Substitutions in a minibinder against a Coriobacteriales PLP-dependent transferase

The starting design is an 87-residue minibinder that lays its third and fourth helices, and the loop between them, across a mostly helical surface of a PLP-dependent transferase from Coriobacteriales. All structures and binding changes here are computed predictions, not experimental observations.

Target: MTVSNDNNLGPLLPAGGGGPSLSALAALRRETDVAVWRRVSDVAQTCAKYLTCHPAVLAVRYPGLTTDASYQEASCTLEGGFGPLVDVCLARDGSWMRYDARHAIGDAREEVLRLERALGTL

Starting design: SNKREKLRKLFEKLRAGIKKASDTKEAHRKKFDELKKEIEEAIEELEDEEDKDRFSTYLFHLELMIDQGYKQKRVVKFIDFIIEALQ

Folding the sequences together gives this model.
């Protein structure tokens, strides 16, 4: 009878940790229109910066953050943006979640508001 | 560009004001309001429309963080991201 409360995390879905794979991102880039890639990368970049500052978040993995371990390689190998995938470690339990800007239902402002609402339940 | 440099200096001024302020929502809001209009005007002077949209969005997020009561170190960290994007 009890339903999992994972749906209250809005756009965040369970992830394995370790951050988005650069090889997977390269494959996604090859399959994605240039303008779409730029748009989802910009949304993800904005969300990643916001999430890095959020008190409910222990850590963020996004290759577009200059402090991320993948930044140097990604900056040399991904063109037109760092991709749509942001991994987030929740402070409450250390679990990893993924934000995927390909599923954005609004612009970066709306997505940040969605994330703020989701993380505010923690 | 000169316009991006002007905007960067305004965010550095805001950063300094926030760092000197008490670590409270009210003190942070006061410093933000002192510079908000000037920052908005500098954003509108940017030559690139995508930059205008990006930095308007960053300003919106910064205001949200302040109104949500984020601690000083987190507010400053986000300002540092904005400054980094202007270099």
């Amino acid at each position: 009878m009890t339903v999992s409360n994972d749906n209250n995390l809005g756009p965040l879905l369970p992830a394995g940790g370790g951050g988005p794979s650069l090889s997977a991102l390269a494959a996604l880039r090859r399959e994605t229109d240039v303008a779409v890639w730029r748009r989802v990368s910009d949304v993800a970049q904005t969300c990643a910066k916001y999430l890095t500052c959020h008190p409910a978040v222990l850590a963020v993995r996004y290759p577009g953050l200059t402090t991320d371990a993948s930044y140097q390689e990604a900056s040399c190998t991904l063109e037109g943006g760092f991709g749509p995938l942001v991994d987030v470690c929740l402070a409450r339990d250390g679990s990893w979640m993924r934000y995927d800007a390909r599923h954005a239902i609004g612009d970066a402002r709306e997505e940040v508001l969605r994330l703020e609402r989701a993380l505010g339940t923690l | 560009s000169n316009k991006r440099e002007k905007l960067r200096k305004l965010f550095e001024k805001l950063r300094a004001g926030i760092k000197k302020a008490s670590d409270t929502k009210e003190a942070h809001r006061k410093k933000f309001d002192e510079l908000k209009k000037e920052i908005e005007e500098a954003i509108e002077e940017l030559e690139d429309e995508e930059d205008k949209d990006r930095f308007s969005t960053y300003l919106f997020h910064l205001e949200l963080m302040i109104d949500q009561g984020y601690k000083q170190k987190r507010v400053v960290k986000f300002i540092d991201f904005i400054i980094e994007a202007l270099q």

On the binder's helix 3, Glu50 and Arg54 form salt bridges with target Arg38 and Asp42, while Thr57, Phe60, His61 and Leu64 cover target Arg109, Val112 and Leu113. The binder's loop and helix 4 gather around the target stretch from Lys49 to Pro55. Each trial makes substitutions in the template, the best binder so far, which is initially the starting design.

Trial 1, E50S with Y70M, is predicted to weaken binding greatly. Serine cannot keep the salt bridge to target Arg38. In the loop, methionine replaces a tyrosine that lies against target Cys53, His54 and Pro55 and hydrogen-bonds to Tyr50, His54 and Glu116. The variant has no reliable placement on the target, and the two effects cannot be separated.

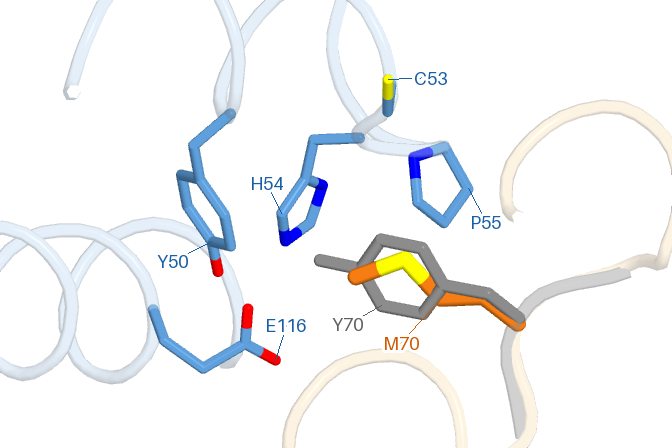
Y70M overlaid on the template's pose near target Tyr50, Cys53, His54, Pro55 and Glu116, with the old side chain gray, the new one orange and target residues blue. Here and below, any dashes link polar atoms that lie close in one sampled model; a bond that most other predictions lack is treated as absent in the text.

Trial 2 puts F78W and F81D into helix 4, and predicted binding weakens. Tryptophan keeps the contacts with target Lys49, Tyr50 and Cys53. Aspartate only grazes target Lys49, Thr52 and Cys53 and loses Leu65, all of which phenylalanine covered, so lost packing is a likely cause. Hydrogen bonds from binder Tyr58 and Glu84 also disappear.

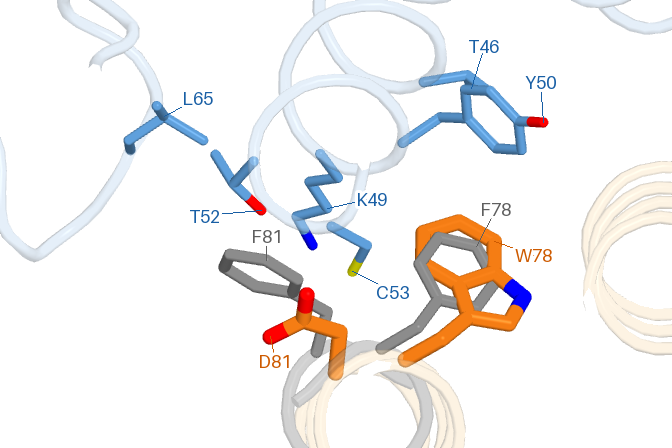
F78W and F81D beside target Lys49, Tyr50, Thr52, Cys53 and Leu65.

In trial 3, T57Y and H61K are predicted to weaken binding sharply. On the template's helix 3, threonine hydrogen-bonds to target Arg109 and histidine rests on Val112. Tyrosine may crowd the arginine, and lysine brings a like charge near it, but the modelled complex is too uncertain to show either.

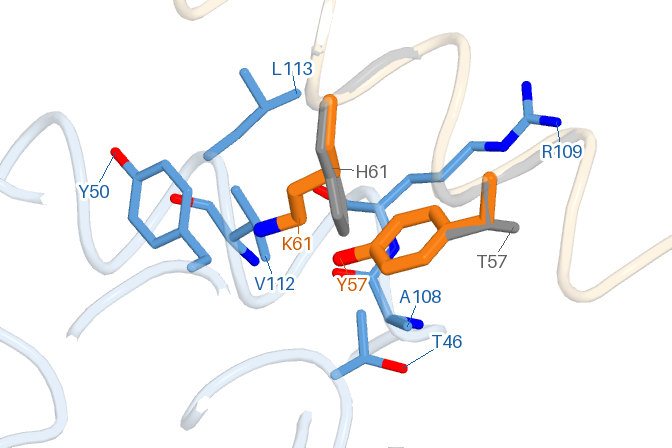
T57Y and H61K on the template's pose, near target Arg109, Val112 and Leu113.

Trial 4 combines L64P with F81L and greatly weakens predicted binding. The original leucine meets target Leu113, and the phenylalanine spans target Lys49, Thr52, Cys53 and Leu65. No dependable pose emerges. Proline could disrupt helix 3 by removing a backbone hydrogen bond, though it is not tested alone.

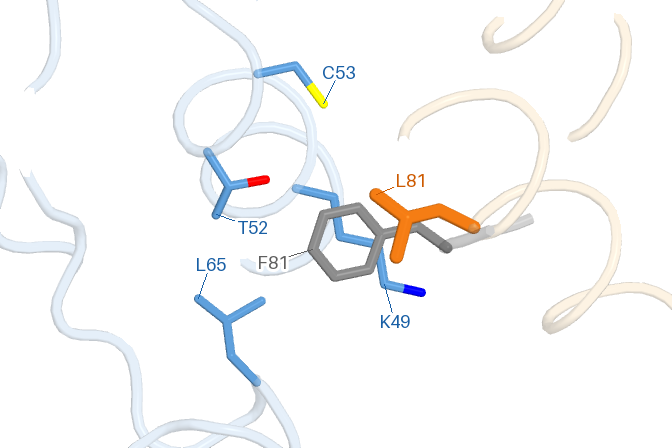
F81L beside target Lys49, Thr52, Cys53 and Leu65.

With M65Q and K77E, trial 5 is predicted to weaken binding severely. Both original residues touch target Cys53, from helices 3 and 4 respectively, and the methionine also reaches Tyr50. Glutamine and glutamate offer less nonpolar surface, which may suit this patch poorly, although their own contacts remain unresolved.

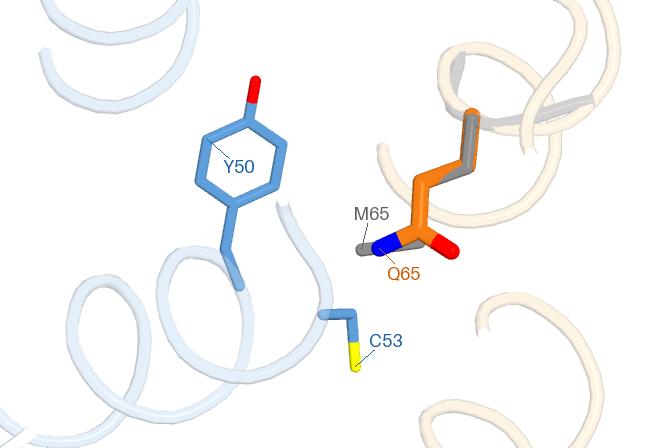
M65Q superimposed on the template's pose, with target Tyr50 and Cys53.

Trial 6 pairs F60W with Y70Q, and predicted binding is far weaker. Tryptophan enlarges the helix 3 ring facing target Arg109 and Leu113, while glutamine removes the loop's ring from target Cys53, His54 and Pro55. The binder cannot be placed with confidence. Trial 1 also lost that loop ring, making it a suspect.

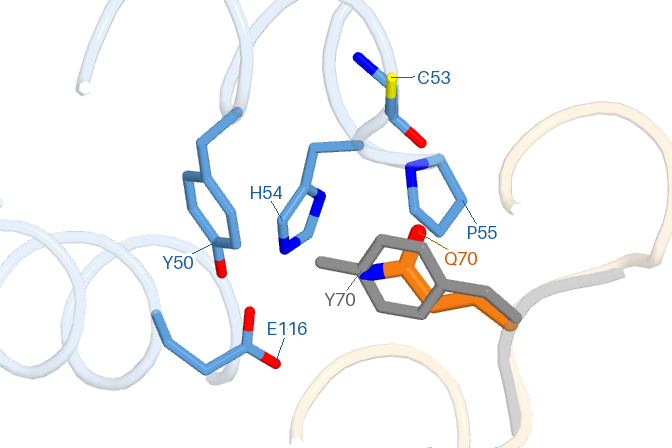
Y70Q on the template's pose, among target Tyr50, Cys53, His54, Pro55 and Glu116.

F60L and Y70H, in trial 7, are predicted to weaken binding greatly. Leucine offers target Arg109 and Leu113 less surface than phenylalanine, and histidine gives the loop a smaller, more polar ring beside target Pro55. Either could loosen the fit, but there is no trustworthy pose to check.

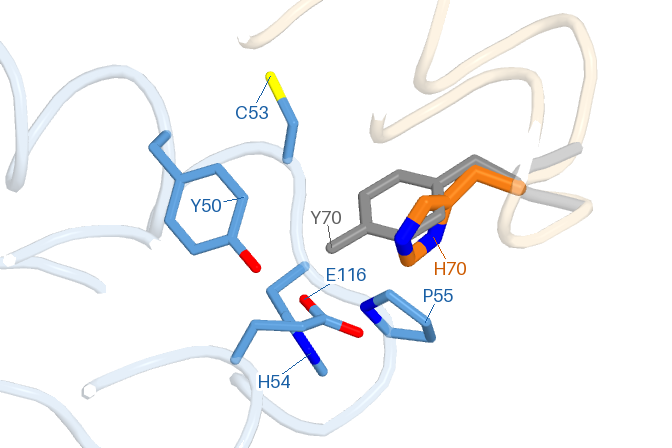
Y70H overlaid on the template's pose, with target Tyr50, Cys53, His54, Pro55 and Glu116.

Trial 8 introduces L64D and A85W, with a large predicted weakening of binding. Aspartate puts a charge where leucine met the nonpolar target Leu113, which is probably costly. On helix 4, bulky tryptophan replaces an alanine that only brushes target Lys49. Where the new side chains settle is uncertain.

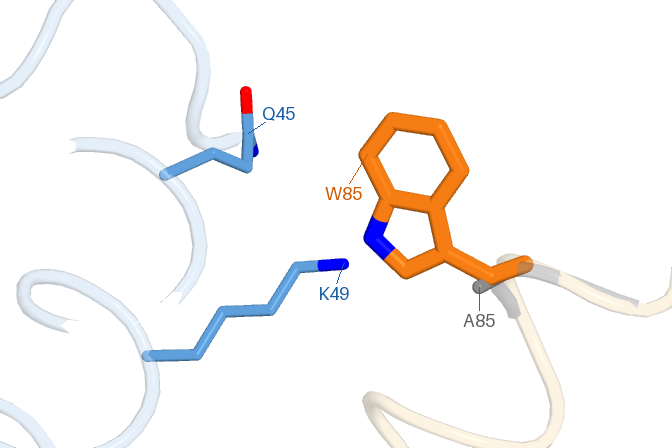
A85W on the template's pose, beside target Gln45 and Lys49.

In trial 9, S56T and F60M leave predicted binding much weaker. The serine hardly reaches target Arg109, whereas the phenylalanine lies against both Arg109 and Leu113. Branched threonine may suit helix 3 less well, and flexible methionine may be a poor substitute for a flat ring. No convincing complex is available to distinguish these ideas.

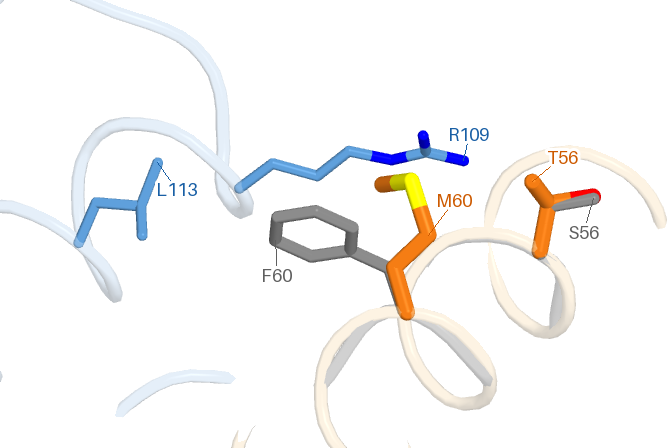
S56T and F60M superimposed on the template's pose, with target Arg109 and Leu113.

Trial 10, E50F with L64F, is predicted to weaken binding sharply. Binder Phe50 still touches target Arg38 but cannot form the salt bridge. Binder Phe64 keeps target Leu113 and extends to Glu116, while binder Gln68 loses its contact with that glutamate and Arg74 leaves target Cys53. The larger side chain at 64 may be displacing its neighbors.

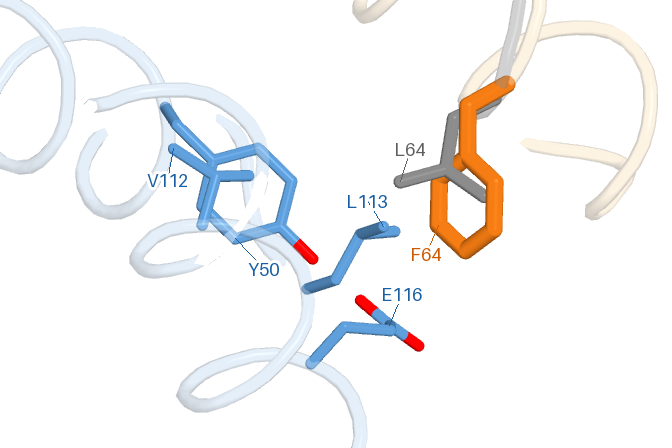
L64F among target Tyr50, Val112, Leu113 and Glu116.

Trial 11 makes F81Y and E84N on helix 4, and predicted binding weakens greatly. Tyrosine adds a hydroxyl to the ring lying by target Thr52 and Leu65, and asparagine shortens the side chain that hydrogen-bonds to target Thr66. A buried hydroxyl or a lost bond could be responsible, but the variant's placement is unreliable.

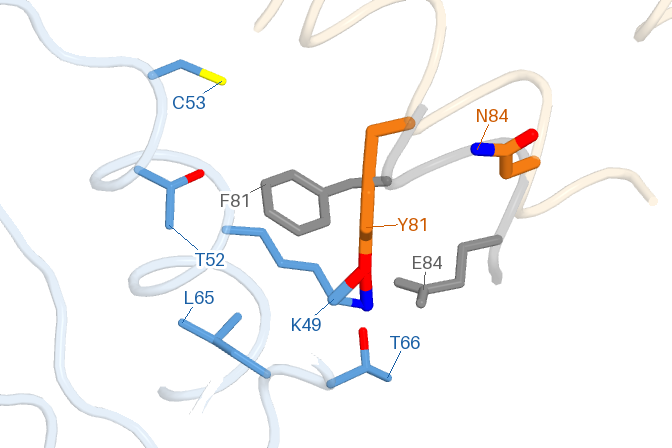
F81Y and E84N with target Lys49, Thr52, Cys53, Leu65 and Thr66.

For trial 12, F60W and E84L are predicted to weaken binding severely. Tryptophan changes the ring presented to target Arg109 and Leu113, and leucine cannot reproduce glutamate's hydrogen bond to target Thr66. No clear pose results. As in trial 6, F60W has a partner, so its own effect is unknown.

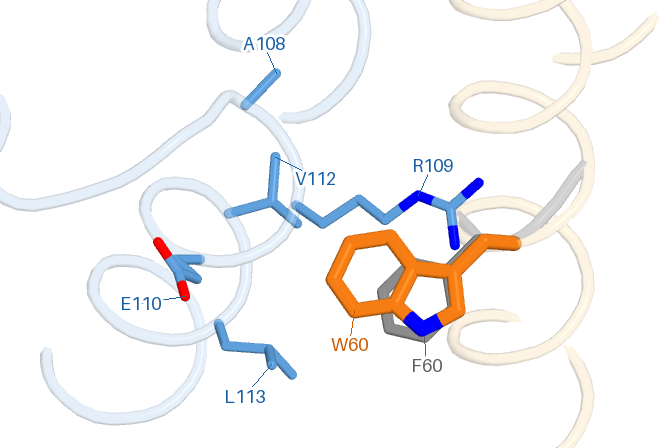
F60W on the template's pose, near target Arg109, Val112 and Leu113.

Trial 13 joins R54I to L64F and makes predicted binding far weaker. Isoleucine removes the charge that pairs with target Asp42, and phenylalanine again adds bulk opposite target Leu113. The new contacts cannot be assigned, but alongside trial 10 the result suggests that position 64 prefers leucine to a ring.

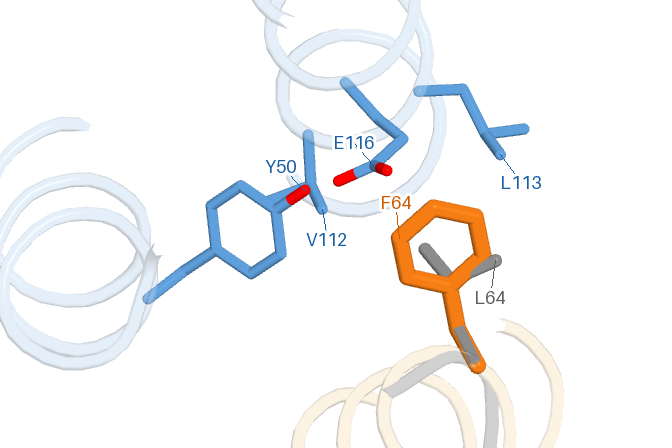
L64F overlaid on the template's pose, with target Tyr50, Val112, Leu113 and Glu116.

Trial 14, S22P with A85D, is predicted to strengthen binding. Where alanine scarcely reached target Lys49, aspartate forms a salt bridge from helix 4, and binder Leu64 also gains contact with target Tyr50. Position 22 lies in a loop with no lasting target contact before or after. The charge pair is the likelier explanation, although proline could help by stiffening its loop. Both substitutions enter the template.

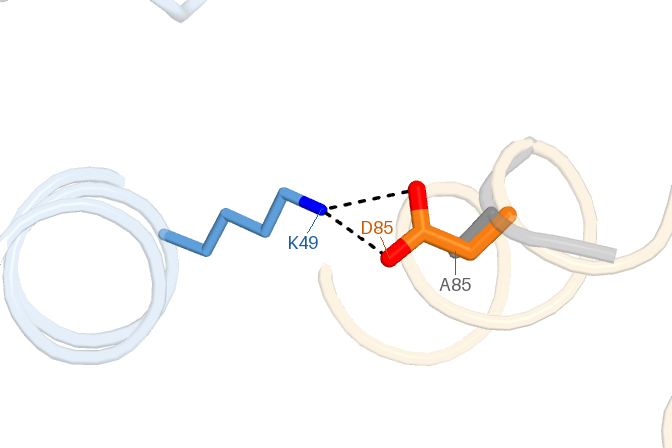
A85D beside target Lys49.

In trial 15, F60W and Q68K leave predicted binding about the same. Tryptophan covers target Arg109 and Leu113 as phenylalanine did, and lysine takes over glutamine's contact with target Glu116 without forming a salt bridge. This points toward the partner substitutions in trials 6 and 12, though the template has changed since then. Neither substitution is kept.

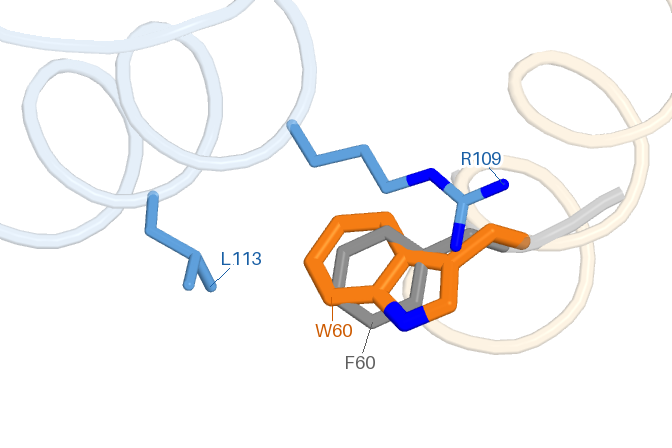
F60W beside target Arg109 and Leu113.

Trial 16 makes E50Y and F81L, with little change in predicted binding. The new tyrosine gives up the salt bridge but lies against target Arg38 and Asp42, hydrogen-bonding to the latter. Leucine retains only target Lys49 from phenylalanine's contacts. New hydrogen bonds, including those from binder Ser56 to target Arg109 and binder Lys77 to the backbone of target Thr52, may offset the losses. The template is unchanged.

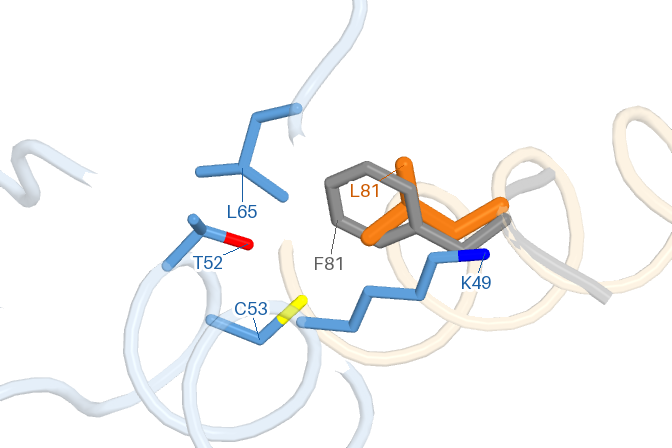
F81L with target Lys49, Thr52, Cys53 and Leu65.

Q68Y and Y70P, in trial 17, are predicted to weaken binding greatly. Proline keeps only target Pro55 from the loop tyrosine's contacts and may also distort the loop. Binder Tyr68 reaches target His54 and Pro55 as well as Glu116, but a ring supplied from helix 3 apparently does not compensate.

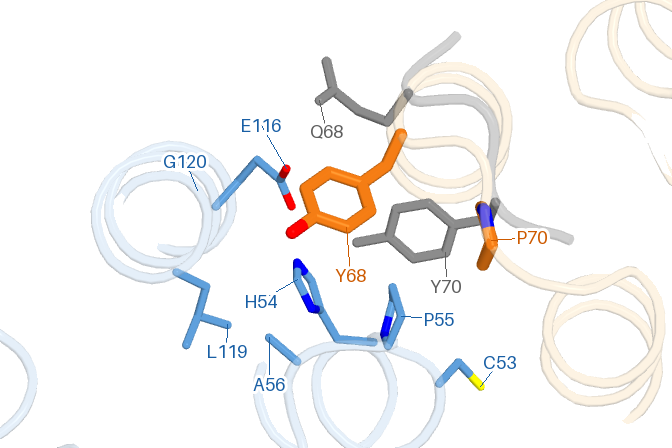
Q68Y and Y70P near target Cys53, His54, Pro55 and Glu116.

Trial 18 combines Q68M with Y70I, and predicted binding weakens. Methionine preserves the contact with target Glu116, whereas isoleucine touches only target Pro55, losing the tyrosine's hydrogen bonds and its packing against Cys53 and His54. Being hydrophobic seems insufficient at position 70.

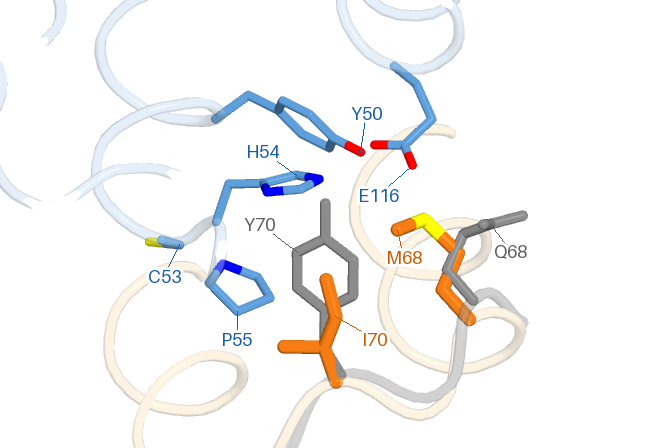
Q68M and Y70I among target Tyr50, Cys53, His54, Pro55 and Glu116.

With H61I and Y70F, trial 19 is predicted to strengthen binding. Isoleucine keeps histidine's contact with target Val112 and adds target Tyr50, which binder Leu64 and Met65 cease to touch. Phenylalanine loses the tyrosine's hydrogen bonds but still lies against target Cys53, His54 and Pro55, suggesting that the ring matters more than the hydroxyl. A nonpolar residue at 61 plausibly suits its surroundings, but neither substitution can be credited alone. Both are carried forward.

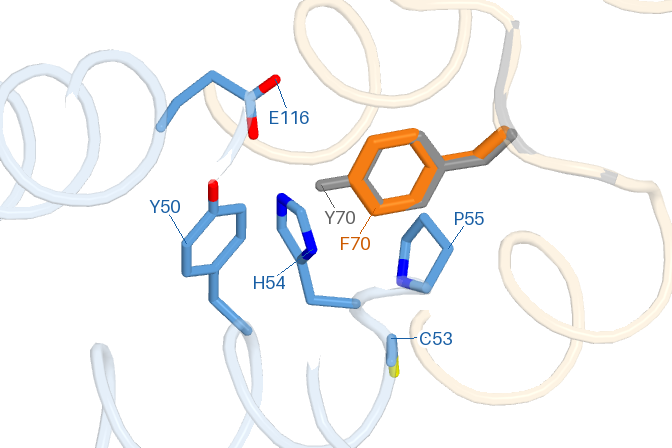
Y70F among target Tyr50, Cys53, His54, Pro55 and Glu116.

The best design overall is that of trial 19, carrying S22P, H61I, Y70F and A85D. It is predicted to bind far more strongly than the starting design, and its interface is modelled with confidence.

Final design: SNKREKLRKLFEKLRAGIKKAPDTKEAHRKKFDELKKEIEEAIEELEDEEDKDRFSTYLFILELMIDQGFKQKRVVKFIDFIIEDLQ

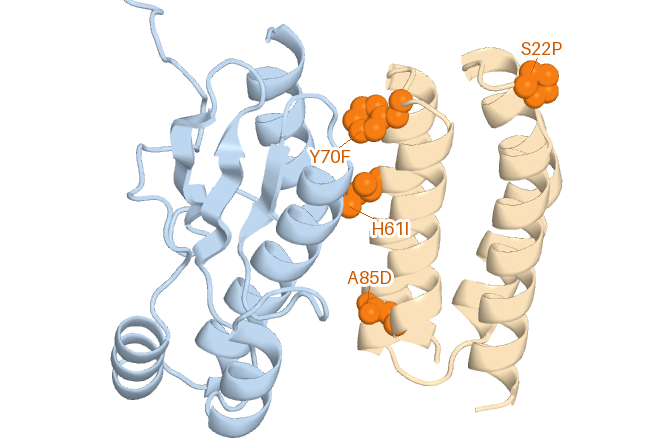
The whole final complex, with the target pale blue, the binder pale orange and the side chains that differ from the start as orange spheres.

The predictions favor a nonpolar center against target Tyr50, Cys53, Pro55, Val112 and Leu113. In the best design it comes from isoleucine at binder position 61, leucine at 64, methionine at 65 and phenylalanines at 60, 70, 78 and 81. Position 70 appears to need a six-membered aromatic ring, with no requirement for a hydroxyl. Tryptophan at 60 and leucine at 81 are each tolerated in one combination, without a predicted gain.

Around that center, the predictions favor complementary polar groups: binder Asp85 against target Lys49, binder Arg54 against target Asp42, and binder Glu84 against target Thr66. The best design also keeps Thr57 by target Arg109, Tyr58 by target Thr46 and Lys49, and Glu50 by target Arg38, though tyrosine can stand in for that glutamate in one variant. The predictions disfavor variants with proline, aspartate or phenylalanine at 64, aspartate at 81, lysine at 61, or no aromatic ring at 60 or 70. Because every substitution is tested with a partner, these preferences for individual positions remain inferences.